# Swapping side chains on an antibody against a fructose-like EIIB protein

The target was PTS system fructose-like EIIB component 1 from Escherichia coli O157:H7.

Target sequence: MSKKLIALCACPMGLAHTFMAAQALEEAAVEAGYEVKIETQGADGIQNRLTAQDIAEATIIIHSVAVTPEDNERFESRDVYEITLQDAIKNAAGIIKEIEEMIASEQQ

Starting antibody Fv, numbered sequentially along each chain: VH: EVQLVESGGGLVQPGRSLRLSCTASGFTSGFDIFSWVRQAPGKGLEWVAEIIITTLGVHTEYAESVKGRFTISRDDSKSIVYLQMNSLRTEDTALYYCTRLDTAYDDDDDEFYFFIDVWGKGTTVTVSS VL: DIQMTQSPSSVSASVGDRVTITCRASQSIGRSLNWYQQKPGKAPKLLIYAASSLQSGVPSRFSGSGSGTDFTLTISSLQPEDFASYFCQQYNGSRQTFGGGTKVEME

Modelled complex:
């Protein structure tokens, strides 16, 4: 059984930054053994939209954002780890490891 | 070192189509931004279209002057970026450059900046009756 | 789209002169402003990125400044090889736009 990581990357002006962050998160999540789905929001609208099933099934939910995401209500019942686009680009792997440690400590 | 070679320019009548090709030596294995920039004779630089290529897919943007007529795309297997130009007009006459953008991180403001680091030599499109 | 207003459109100068070229953006672009040089019959080349960062191999007589909406390219002492056209370009994450260009020509 693979574990799932989903993310949302959003910037109203910076499409290139959004996709750099999304790719960094995908690569790090795959390396850490996750099944991955990433939504992006930008001037080109919403791409690869996260469904209610995706949100319900995810082990880790990351918002890598410069703005509040559109339709943010979808996430109100879930724990979401919020980071900047720059943090994702620079240190996606470290962030995922930190989240894993936080989740592990909560399950004790 | 990345090099870009354009081809496919020529003389065409208004209303016709052309497809430009840009062969990139050294497509990276992850994240690439390519664009087409044109320069009409004796005029300045005008951005035409952009493609952002990621492992997640591609995203495209167009200048308003060409939107709906031009399509930027890529060939996954051959490191080629295309510009399909339909419904050509005389004002589309220009030298068309293929370009690649690179990024630099600035630690002082924690930001990534983008710029064109590679220009092709260009291919000429002339739209004339 | 973000409009880039570049001035002057041309300047006549002599070797050794200080030349200043300006660009104004229609909205704030932070430091997402680049400068390019184009010699006749050649493709442009990058001089400065991120408003003030000098590209490798570009002489130190070239400098850039500004942030937000107002930007300046300065050539501190014009050399014979600097007679060319110069363009600013914004790239604030998508939909790049260029200034109209400045032709620097011999007086």
């Amino acid at each position: 059984m693979s574990k799932k990581l989903i993310a949302l990357c959003a910037c109203p002006m910076g499409l290139a930054h959004t996709f750099m962050a999304a790719q960094a998160l995908e690569e790090a999540a795959v390396e850490a053994g996750y099944e991955v789905k990433i939504e992006t929001q930008g001037a080109d609208g919403i791409q690869n939209r996260l469904t209610a099933q995706d949100i319900a099934e995810a082990t880790i939910i990351i918002h890598s954002v410069a703005v509040t995401p559109e339709d943010n209500e979808r996430f109100e019942s879930r724990d979401v780890y919020e980071i900047t686009l720059q943090d994702a680009i620079k240190n996606a792997a470290g962030i995922i490891k930190e989240i894993e440690e936080m989740i592990a400590s909560e399950q004790q | 070192e990345v090099q870009l070679v354009e081809s496919g320019g020529g003389l065409v009548q208004p209303g016709r189509s052309l497809r430009l090709s840009c062969t990139a030596s050294g497509f990276t294995s992850g994240f690439d931004i390519f664009s087409w920039v044109r320069q009409a004779p004796g005029k300045g630089l005008e951005w035409v279209a952009e493609i952002i290529i990621t492992t997640l897919g591609v995203h495209t943007e167009y200048a308003e002057s060409v939107k709906g007529r031009f399509t930027i795309s890529r060939d996954d297997s051959k490191s080629i970026v295309y510009l399909q130009m339909n419904s050509l007009r005389t004002e589309d006459t220009a030298l068309y450059y293929c370009t690649r953008l690179d990024t630099a991180y600035d630690d002082d403001d924690d930001e990534f900046y983008f710029f064109i680091d590679v220009w092709g030599k260009g291919t000429t499109v002339t739209v004339s009756s | 789209d973000i409009q880039m207003t570049q001035s002057p459109s041309s300047v006549s100068a002599s070797v050794g002169d200080r030349v200043t070229i300006t660009c104004r953006a229609s909205q704030s672009i932070g430091r997402s402003l680049n400068w390019y040089q184009q010699k006749p019959g050649k493709a442009p080349k990058l001089l400065i990125y991120a408003a003030s960062s000098l590209q490798s191999g570009v002489p130190s007589r070239f400098s850039g400044s500004g942030s937000g909406t107002d930007f300046t390219l300065t050539i501190s002492s014009l050399q014979p090889e600097d007679f060319a056209s110069y363009f600013c370009q914004q790239y604030n994450g998508s939909r790049q736009t260029f200034g109209g260009g400045t032709k620097v020509e011999m007086e």

All the structures and binding outcomes that follow were predicted by computer, and none was measured.

## Round 1: VH T55→H/T103→Y

We began with two threonines. VH T55 hydrogen-bonded to target Q23 and E26, and VH T103 rested against target M20. With histidine and tyrosine in their places, predicted binding was about the same.

The histidine kept those bonds and added one to target E27, while the tyrosine still met only M20. The extra reach brought no evident benefit, and the starting design remained the incumbent, our best so far.

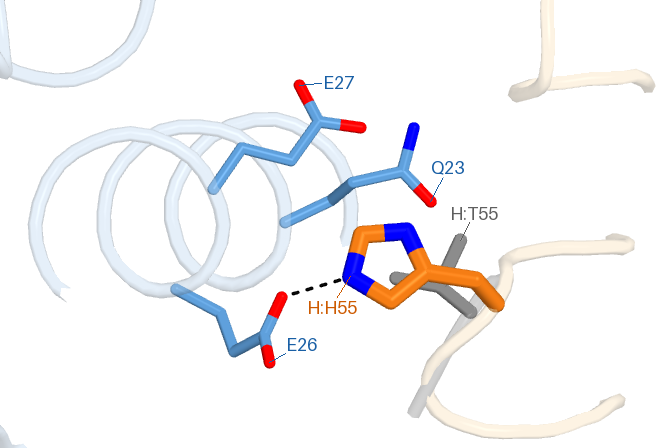
VH T55→H, with the old side chain gray, the new one orange, and target Q23, E26 and E27 blue. The close-ups each come from a single predicted structure, whose polar contacts are dashed; the text follows the consensus of the predictions, so the two can differ.

## Round 2: VH F31→M/T103→F

The ring of VH F31 lay across target A16, F19 and M20, and VH T103 shared M20. Swapping them for methionine and phenylalanine weakened predicted binding.

VH M31 no longer reached target A16, while VH F103 stayed on M20. A flexible chain may have covered this nonpolar patch less well than a ring, though either swap could have been responsible.

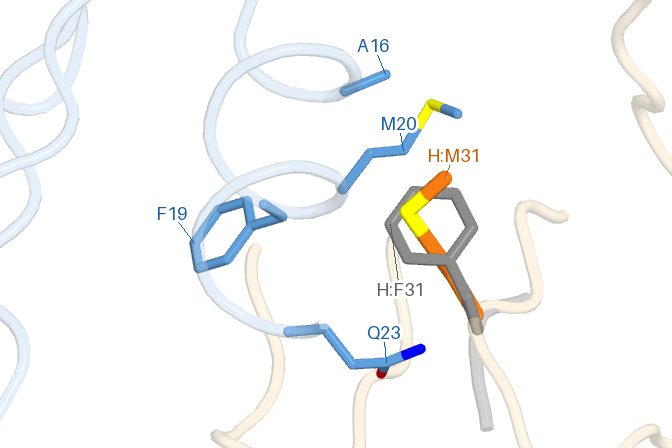
VH F31→M beside target A16, F19, M20 and Q23.

## Round 3: VH I52→M/H59→S

In CDR-H2, VH I52 touched target L15, A16 and F19, while VH H59 touched F19 and hydrogen-bonded to target D44. Predicted binding came out weaker after this pair of swaps.

Methionine preserved the isoleucine's contacts, but the short serine held only F19. The lost bond to D44 was a plausible cause.

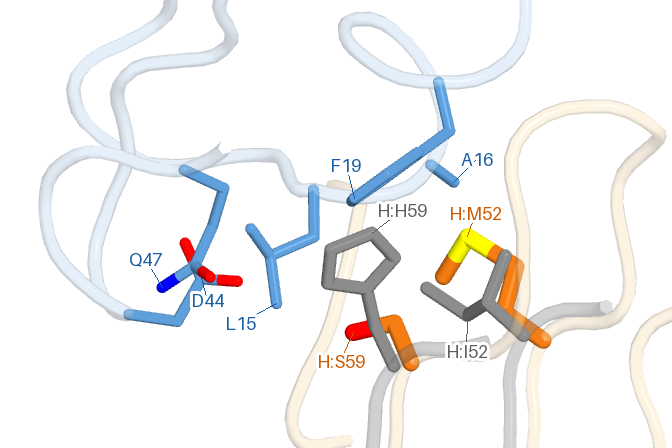
VH I52→M/H59→S with target L15, A16, F19 and D44.

## Round 4: VH T54→W/T103→A

Here one threonine grew and another shrank. VH T54 had touched only target F19, and VH T103 only target M20. Predicted binding was stronger, and both swaps entered the incumbent.

The tryptophan spread from target F19, A22 and Q23 on a helix to I38 and T40 on a strand, while alanine still reached M20. Burying that broad ring probably helped, even as VH T55 lost its bond to target E26, but the two swaps were not tested apart.

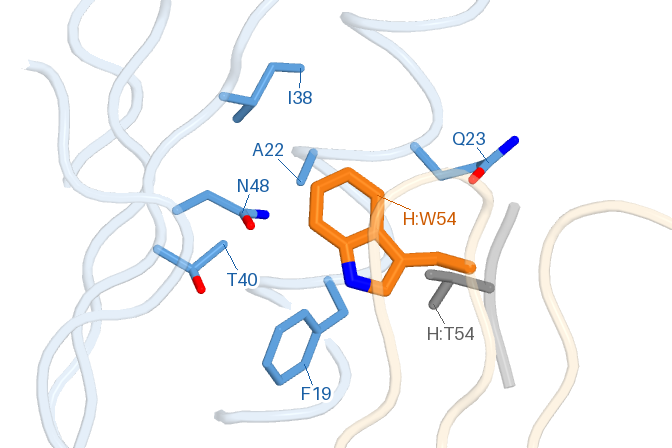
VH T54→W among target F19, A22, Q23, I38 and T40.

## Round 5: VH D107→E/VL Q96→L

Neither VH D107 in CDR-H3 nor VL Q96 in CDR-L3 had a lasting contact with the target. The swaps gave slightly stronger predicted binding and were carried forward.

The new residues made no lasting contact either, so the interface offered no explanation.

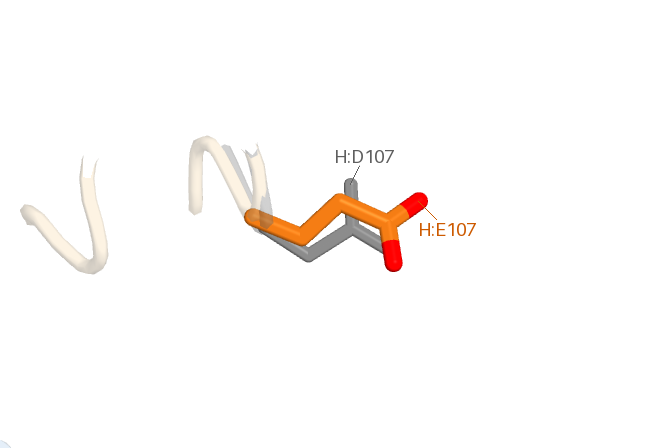
VH D107→E, with no target residue near enough to draw.

## Round 6: VH G30→K/I53→V

VH G30, in CDR-H1, grazed target Q23, and VH I53 had no regular partner on the target. Lysine and valine left predicted binding essentially unchanged.

The lysine only brushed target Q23 and E27, and the valine stayed uninvolved. A positive charge merely near a glutamate apparently added little.

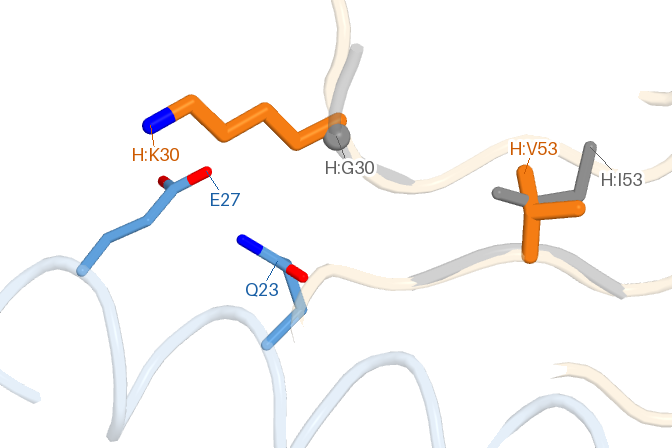
VH G30→K/I53→V with target Q23 and E27.

## Round 7: VH T55→S/D102→Q/D109→T

By now VH T55 hydrogen-bonded to target Q23 and leaned on E26, while the two CDR-H3 aspartates had no stable target contact. Together, these swaps made predicted binding weaker.

Serine bonded to both Q23 and E26, the other new residues found no partner, and VH W54 slipped off target I38 and T40. That slip or the removal of negative charge might have mattered, but the cause remained unresolved.

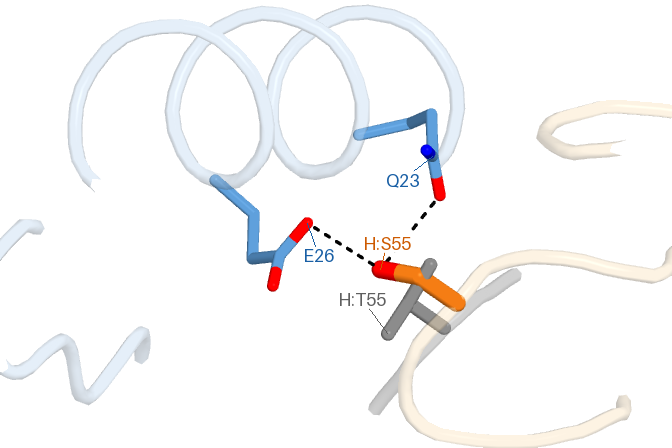
VH T55→S beside target Q23 and E26.

## Round 8: VH G57→L/VL S94→T

VH G57 had no consistent target contact, and VL S94 sat against target L15. With leucine and threonine there, predicted binding held level.

The leucine reached target F19 and Q47, and the threonine shifted to target G14. Meanwhile VH T55 let go of target Q23 and E26, and VH S29 bonded to Q23 and E27. Gains and losses may have cancelled.

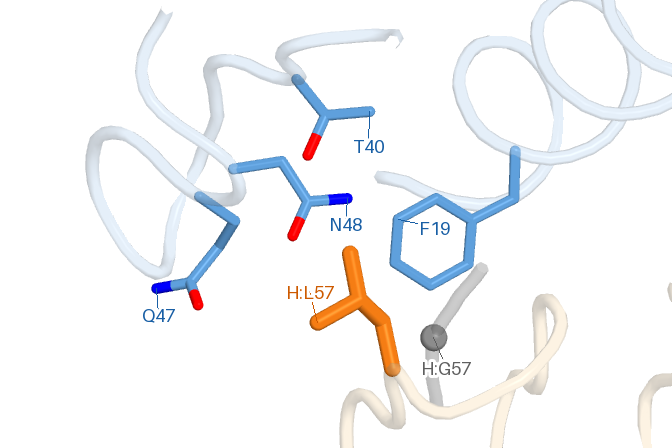
VH G57→L with target F19, T40, Q47 and N48.

## Round 9: VH W54→R/L56→K

Two positive side chains replaced VH W54, which spanned the target's helix and strand, and VH L56, which touched target E26. The result was little change in predicted binding.

Arginine kept only target F19 from the tryptophan's footprint but formed a salt bridge with E26, which the lysine also touched. Charge pairing seemed to compensate for the lost packing. The incumbent kept its tryptophan.

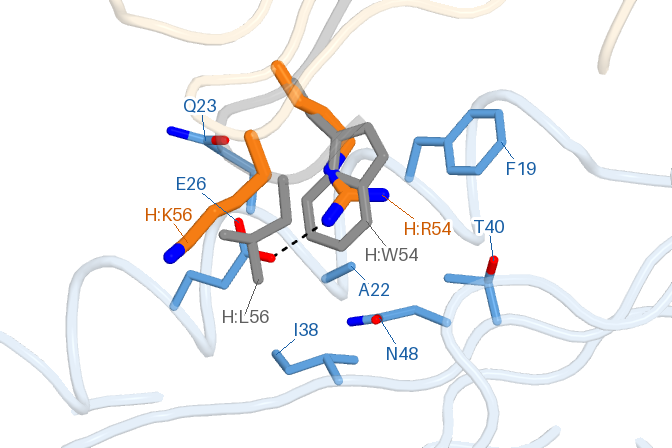
VH W54→R/L56→K with target F19, A22, Q23, E26, I38 and T40.

## Round 10: VH W54→Y/T55→S/Y105→I

This round changed VH W54 on the helix and strand, VH T55 at target Q23 and E26, and VH Y105, which lay against target K90 and hydrogen-bonded to it. Predicted binding weakened.

The smaller ring of VH Y54 covered only target F19 and Q23, and serine bonded to Q23 and E26. Isoleucine touched K90 but had no hydroxyl to bond with it. Lost packing, this time with no new salt bridge, and the lost bond were both reasonable suspects.

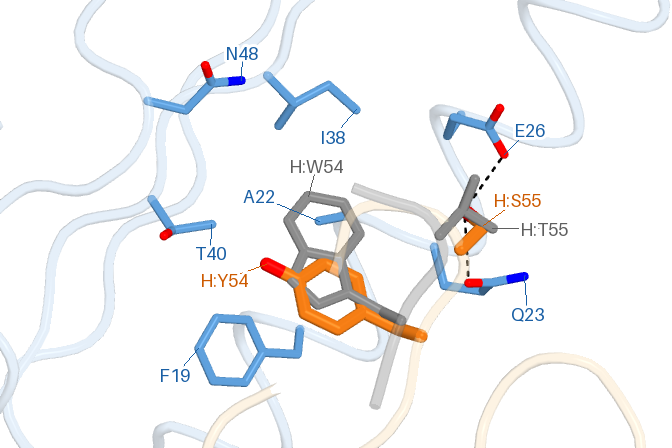
VH W54→Y/T55→S with target F19, A22, Q23, E26, I38 and T40.

## Round 11: VH V58→Q/VH D102→Q/VL S94→G

Of these three, only VL S94 reliably touched the target, at L15. Predicted binding was neither stronger nor weaker afterward.

None of the replacements engaged the target, and VH W54 lost target I38. The serine's contact therefore looked dispensable, and VH D102→Q appeared tolerable in this company.

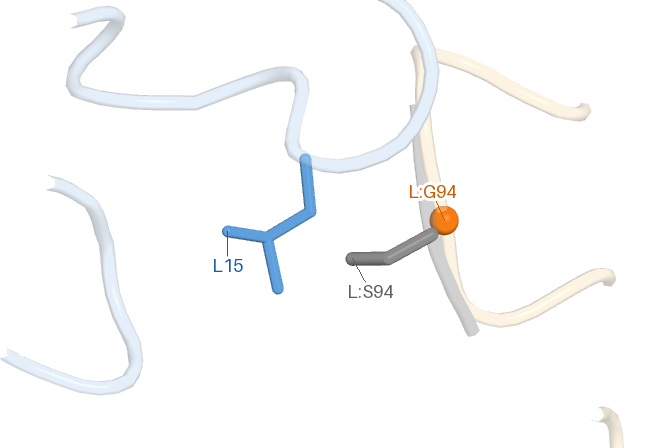
VL S94→G beside target L15.

## Round 12: VH F31→L/VH E111→Q/VL N92→L

In the incumbent, VH F31 covered target F19, M20 and Q23, VH E111 hydrogen-bonded to target Q86, and VL N92 skimmed target M13 and G14. The variant was predicted to bind more weakly.

Yet all those contacts survived, and VL L92 also brushed target H17, so the contacts did not explain it. As in round 2, the ring at VH 31 was gone, which suggested a preference for an aromatic there.

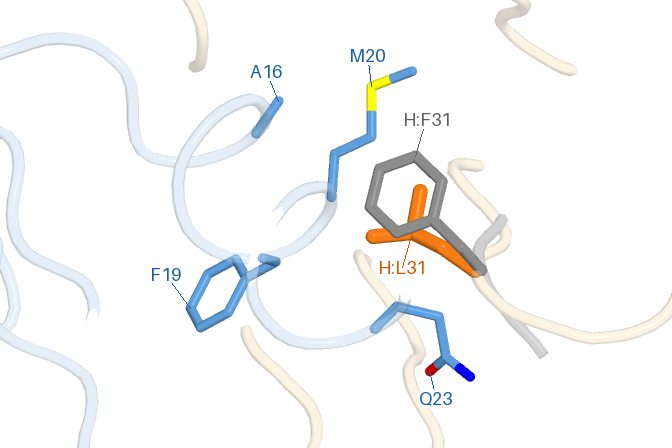
VH F31→L with target A16, F19, M20 and Q23.

## Round 13: VH H59→A/F112→Q

VH H59 touched target L15 and F19 and bonded to D44. In CDR-H3, VH F112 nestled among target M20, Q86, I89 and K90, its backbone bonded to target H17. Replacing both led to weaker predicted binding.

Alanine retained only F19. Glutamine kept the backbone bond and touched H17, M20 and I89 but lost Q86 and K90, and VH E111 released Q86 too. Either the missing D44 bond, as in round 3, or the lost aromatic packing could have accounted for it.

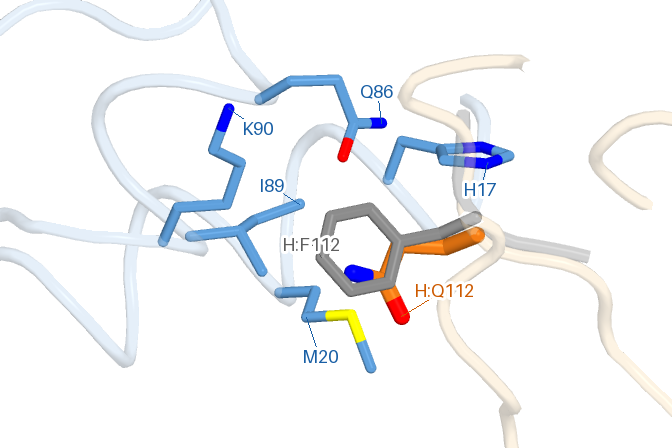
VH F112→Q among target H17, M20, Q86, I89 and K90.

## Round 14: VH T55→S/VH A103→V/VL L96→Q

VH T55 engaged target Q23 and E26, VH A103 touched target M20, and VL L96 had no firm target contact. With these swaps, predicted binding was weaker than the incumbent's.

Serine bonded to Q23 and E26, and valine stayed on M20, but VH F31, W54 and E111 lost target Q23, I38 and Q86, respectively. Undoing the VL swap from round 5 may have contributed, as may the branched valine.

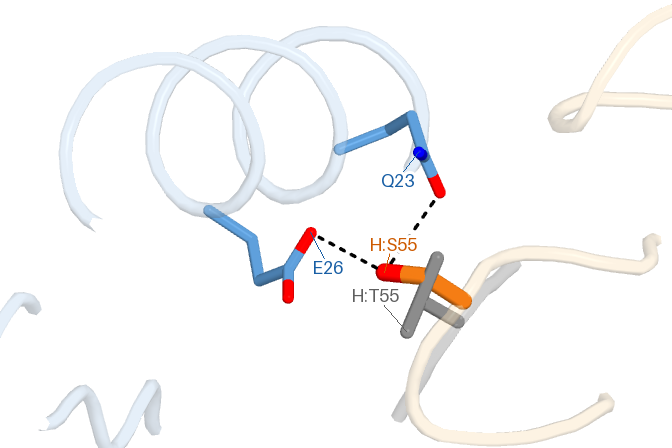
VH T55→S with target Q23 and E26.

## Round 15: VH T55→S/VL Y91→S

The same swap at target Q23 and E26 now came with a swap of VL Y91, which rested on target A16. Predicted binding hardly moved.

VH S55 bonded to Q23 and E26 again, while VL S91 and the backbone of VL G93 both lost A16. These VL contacts seemed to matter little, and serine at VH 55 was evidently not always costly.

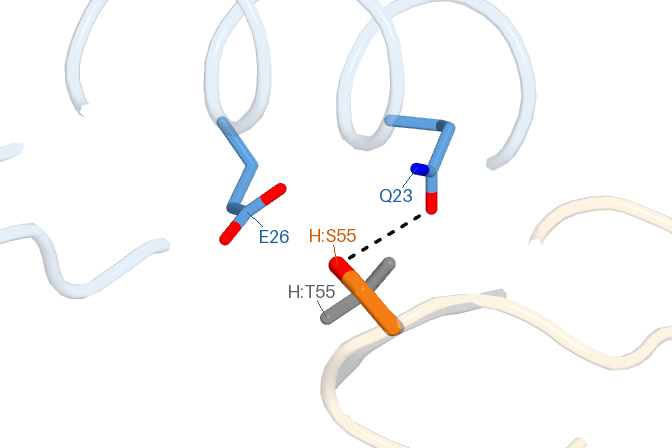
VH T55→S next to target Q23 and E26.

## Round 16: VH W54→T/T55→Q/E111→Q

Recall that VH W54 stretched from target F19 to I38 and T40, VH T55 met target Q23 and E26, and VH E111 bonded to target Q86. This combination made predicted binding far weaker.

VH T54 touched only Q23, and VH A103 and F112 both came off target M20. VH Q55 bonded to target Q23 and E27, and VH Q111 still held Q86. Hydrogen bonds apparently could not make up for so much lost nonpolar packing.

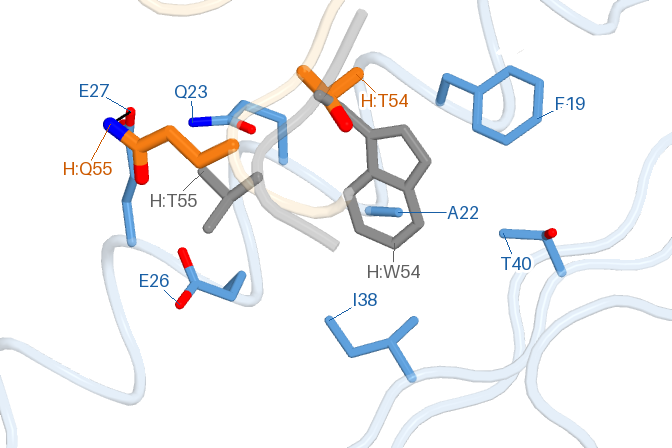
VH W54→T/T55→Q with target F19, Q23, E26, E27, I38 and T40.

## Round 17: VH T55→S/VH A103→S/VL N92→D

Before these swaps, VH T55 met target Q23 and E26, VH A103 sat on target M20, and VL N92 grazed target M13 and G14. Predicted binding stayed about where it was.

VH S55 made its usual bonds, VH S103 only brushed M20, and VL D92 only M13. Notice that VH W54 lost target I38 and T40 without evident cost, so that slip alone was unlikely to explain round 7.

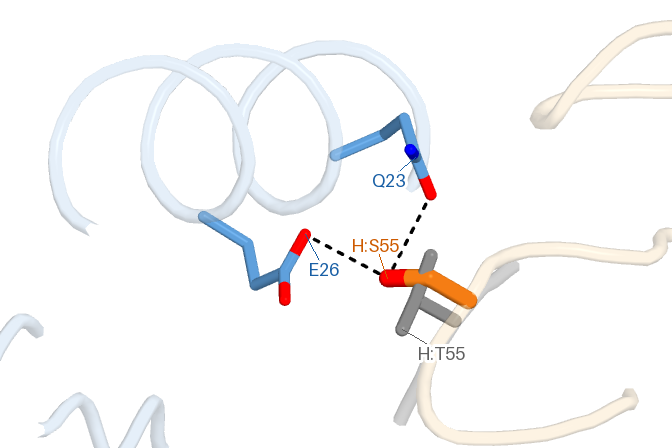
VH T55→S alongside target Q23 and E26.

## Round 18: VH G30→K/G57→L/D106→V

VH G30 lightly touched target Q23, while VH G57 and D106 had no settled target contact. Predicted binding became stronger, and the incumbent took all three swaps.

This time the lysine formed a salt bridge with target E26, and the leucine lay on target F19 and Q47. VH W54 took over from VH T55, bonding to Q23 and touching E26. The first two swaps had each appeared in a neutral round, so they may have worked together, though the valine, still without a target partner, could have helped indirectly.

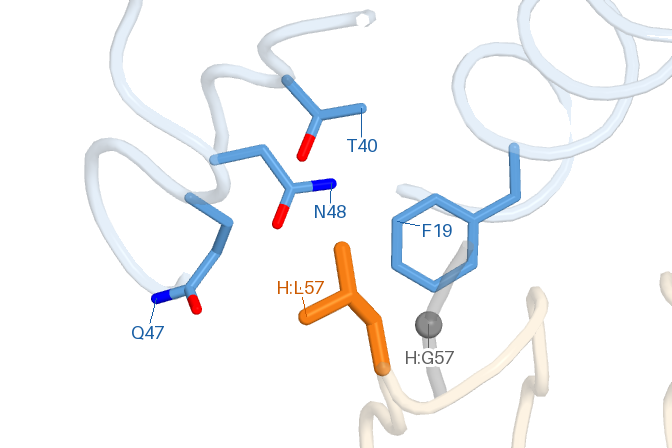
VH G57→L among target F19, T40, Q47 and N48.

## The resulting design: VH G30→K/T54→W/G57→L/T103→A/D106→V/D107→E and VL Q96→L

The round 18 design was the best overall, with a confidently modelled interface and far stronger predicted binding than the start.

Final sequence: VH: EVQLVESGGGLVQPGRSLRLSCTASGFTSKFDIFSWVRQAPGKGLEWVAEIIIWTLLVHTEYAESVKGRFTISRDDSKSIVYLQMNSLRTEDTALYYCTRLDAAYVEDDDEFYFFIDVWGKGTTVTVSS VL: DIQMTQSPSSVSASVGDRVTITCRASQSIGRSLNWYQQKPGKAPKLLIYAASSLQSGVPSRFSGSGSGTDFTLTISSLQPEDFASYFCQQYNGSRLTFGGGTKVEME

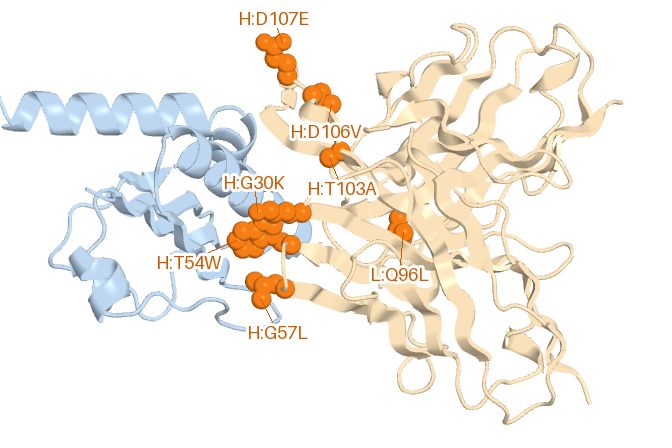
The whole final complex, with the target pale blue, the binder pale orange and the changed side chains as orange spheres.

So what did this target want? The predictions favored broad nonpolar cover of its helix around A16, F19 and M20, supplied by aromatics at VH 31, 54, 112 and 114, aliphatic side chains at VH 52 and 57, and a small alanine at VH 103. Around that core they favored polar partners: VH K30 for target E26, VH H59 for target D44, VH E111 for target Q86, and VH Y105 and D110 for target K90. Swaps always came in groups, and VH D110 and F114 were never varied, so these individual roles remained inferences.

The predictions tolerated changes at VL 91 and 94, and even arginine at VH 54 when it paired with target E26. They went against designs that removed the ring at VH 31, 105 or 112, shortened VH H59, or shrank VH W54 with no salt bridge in return.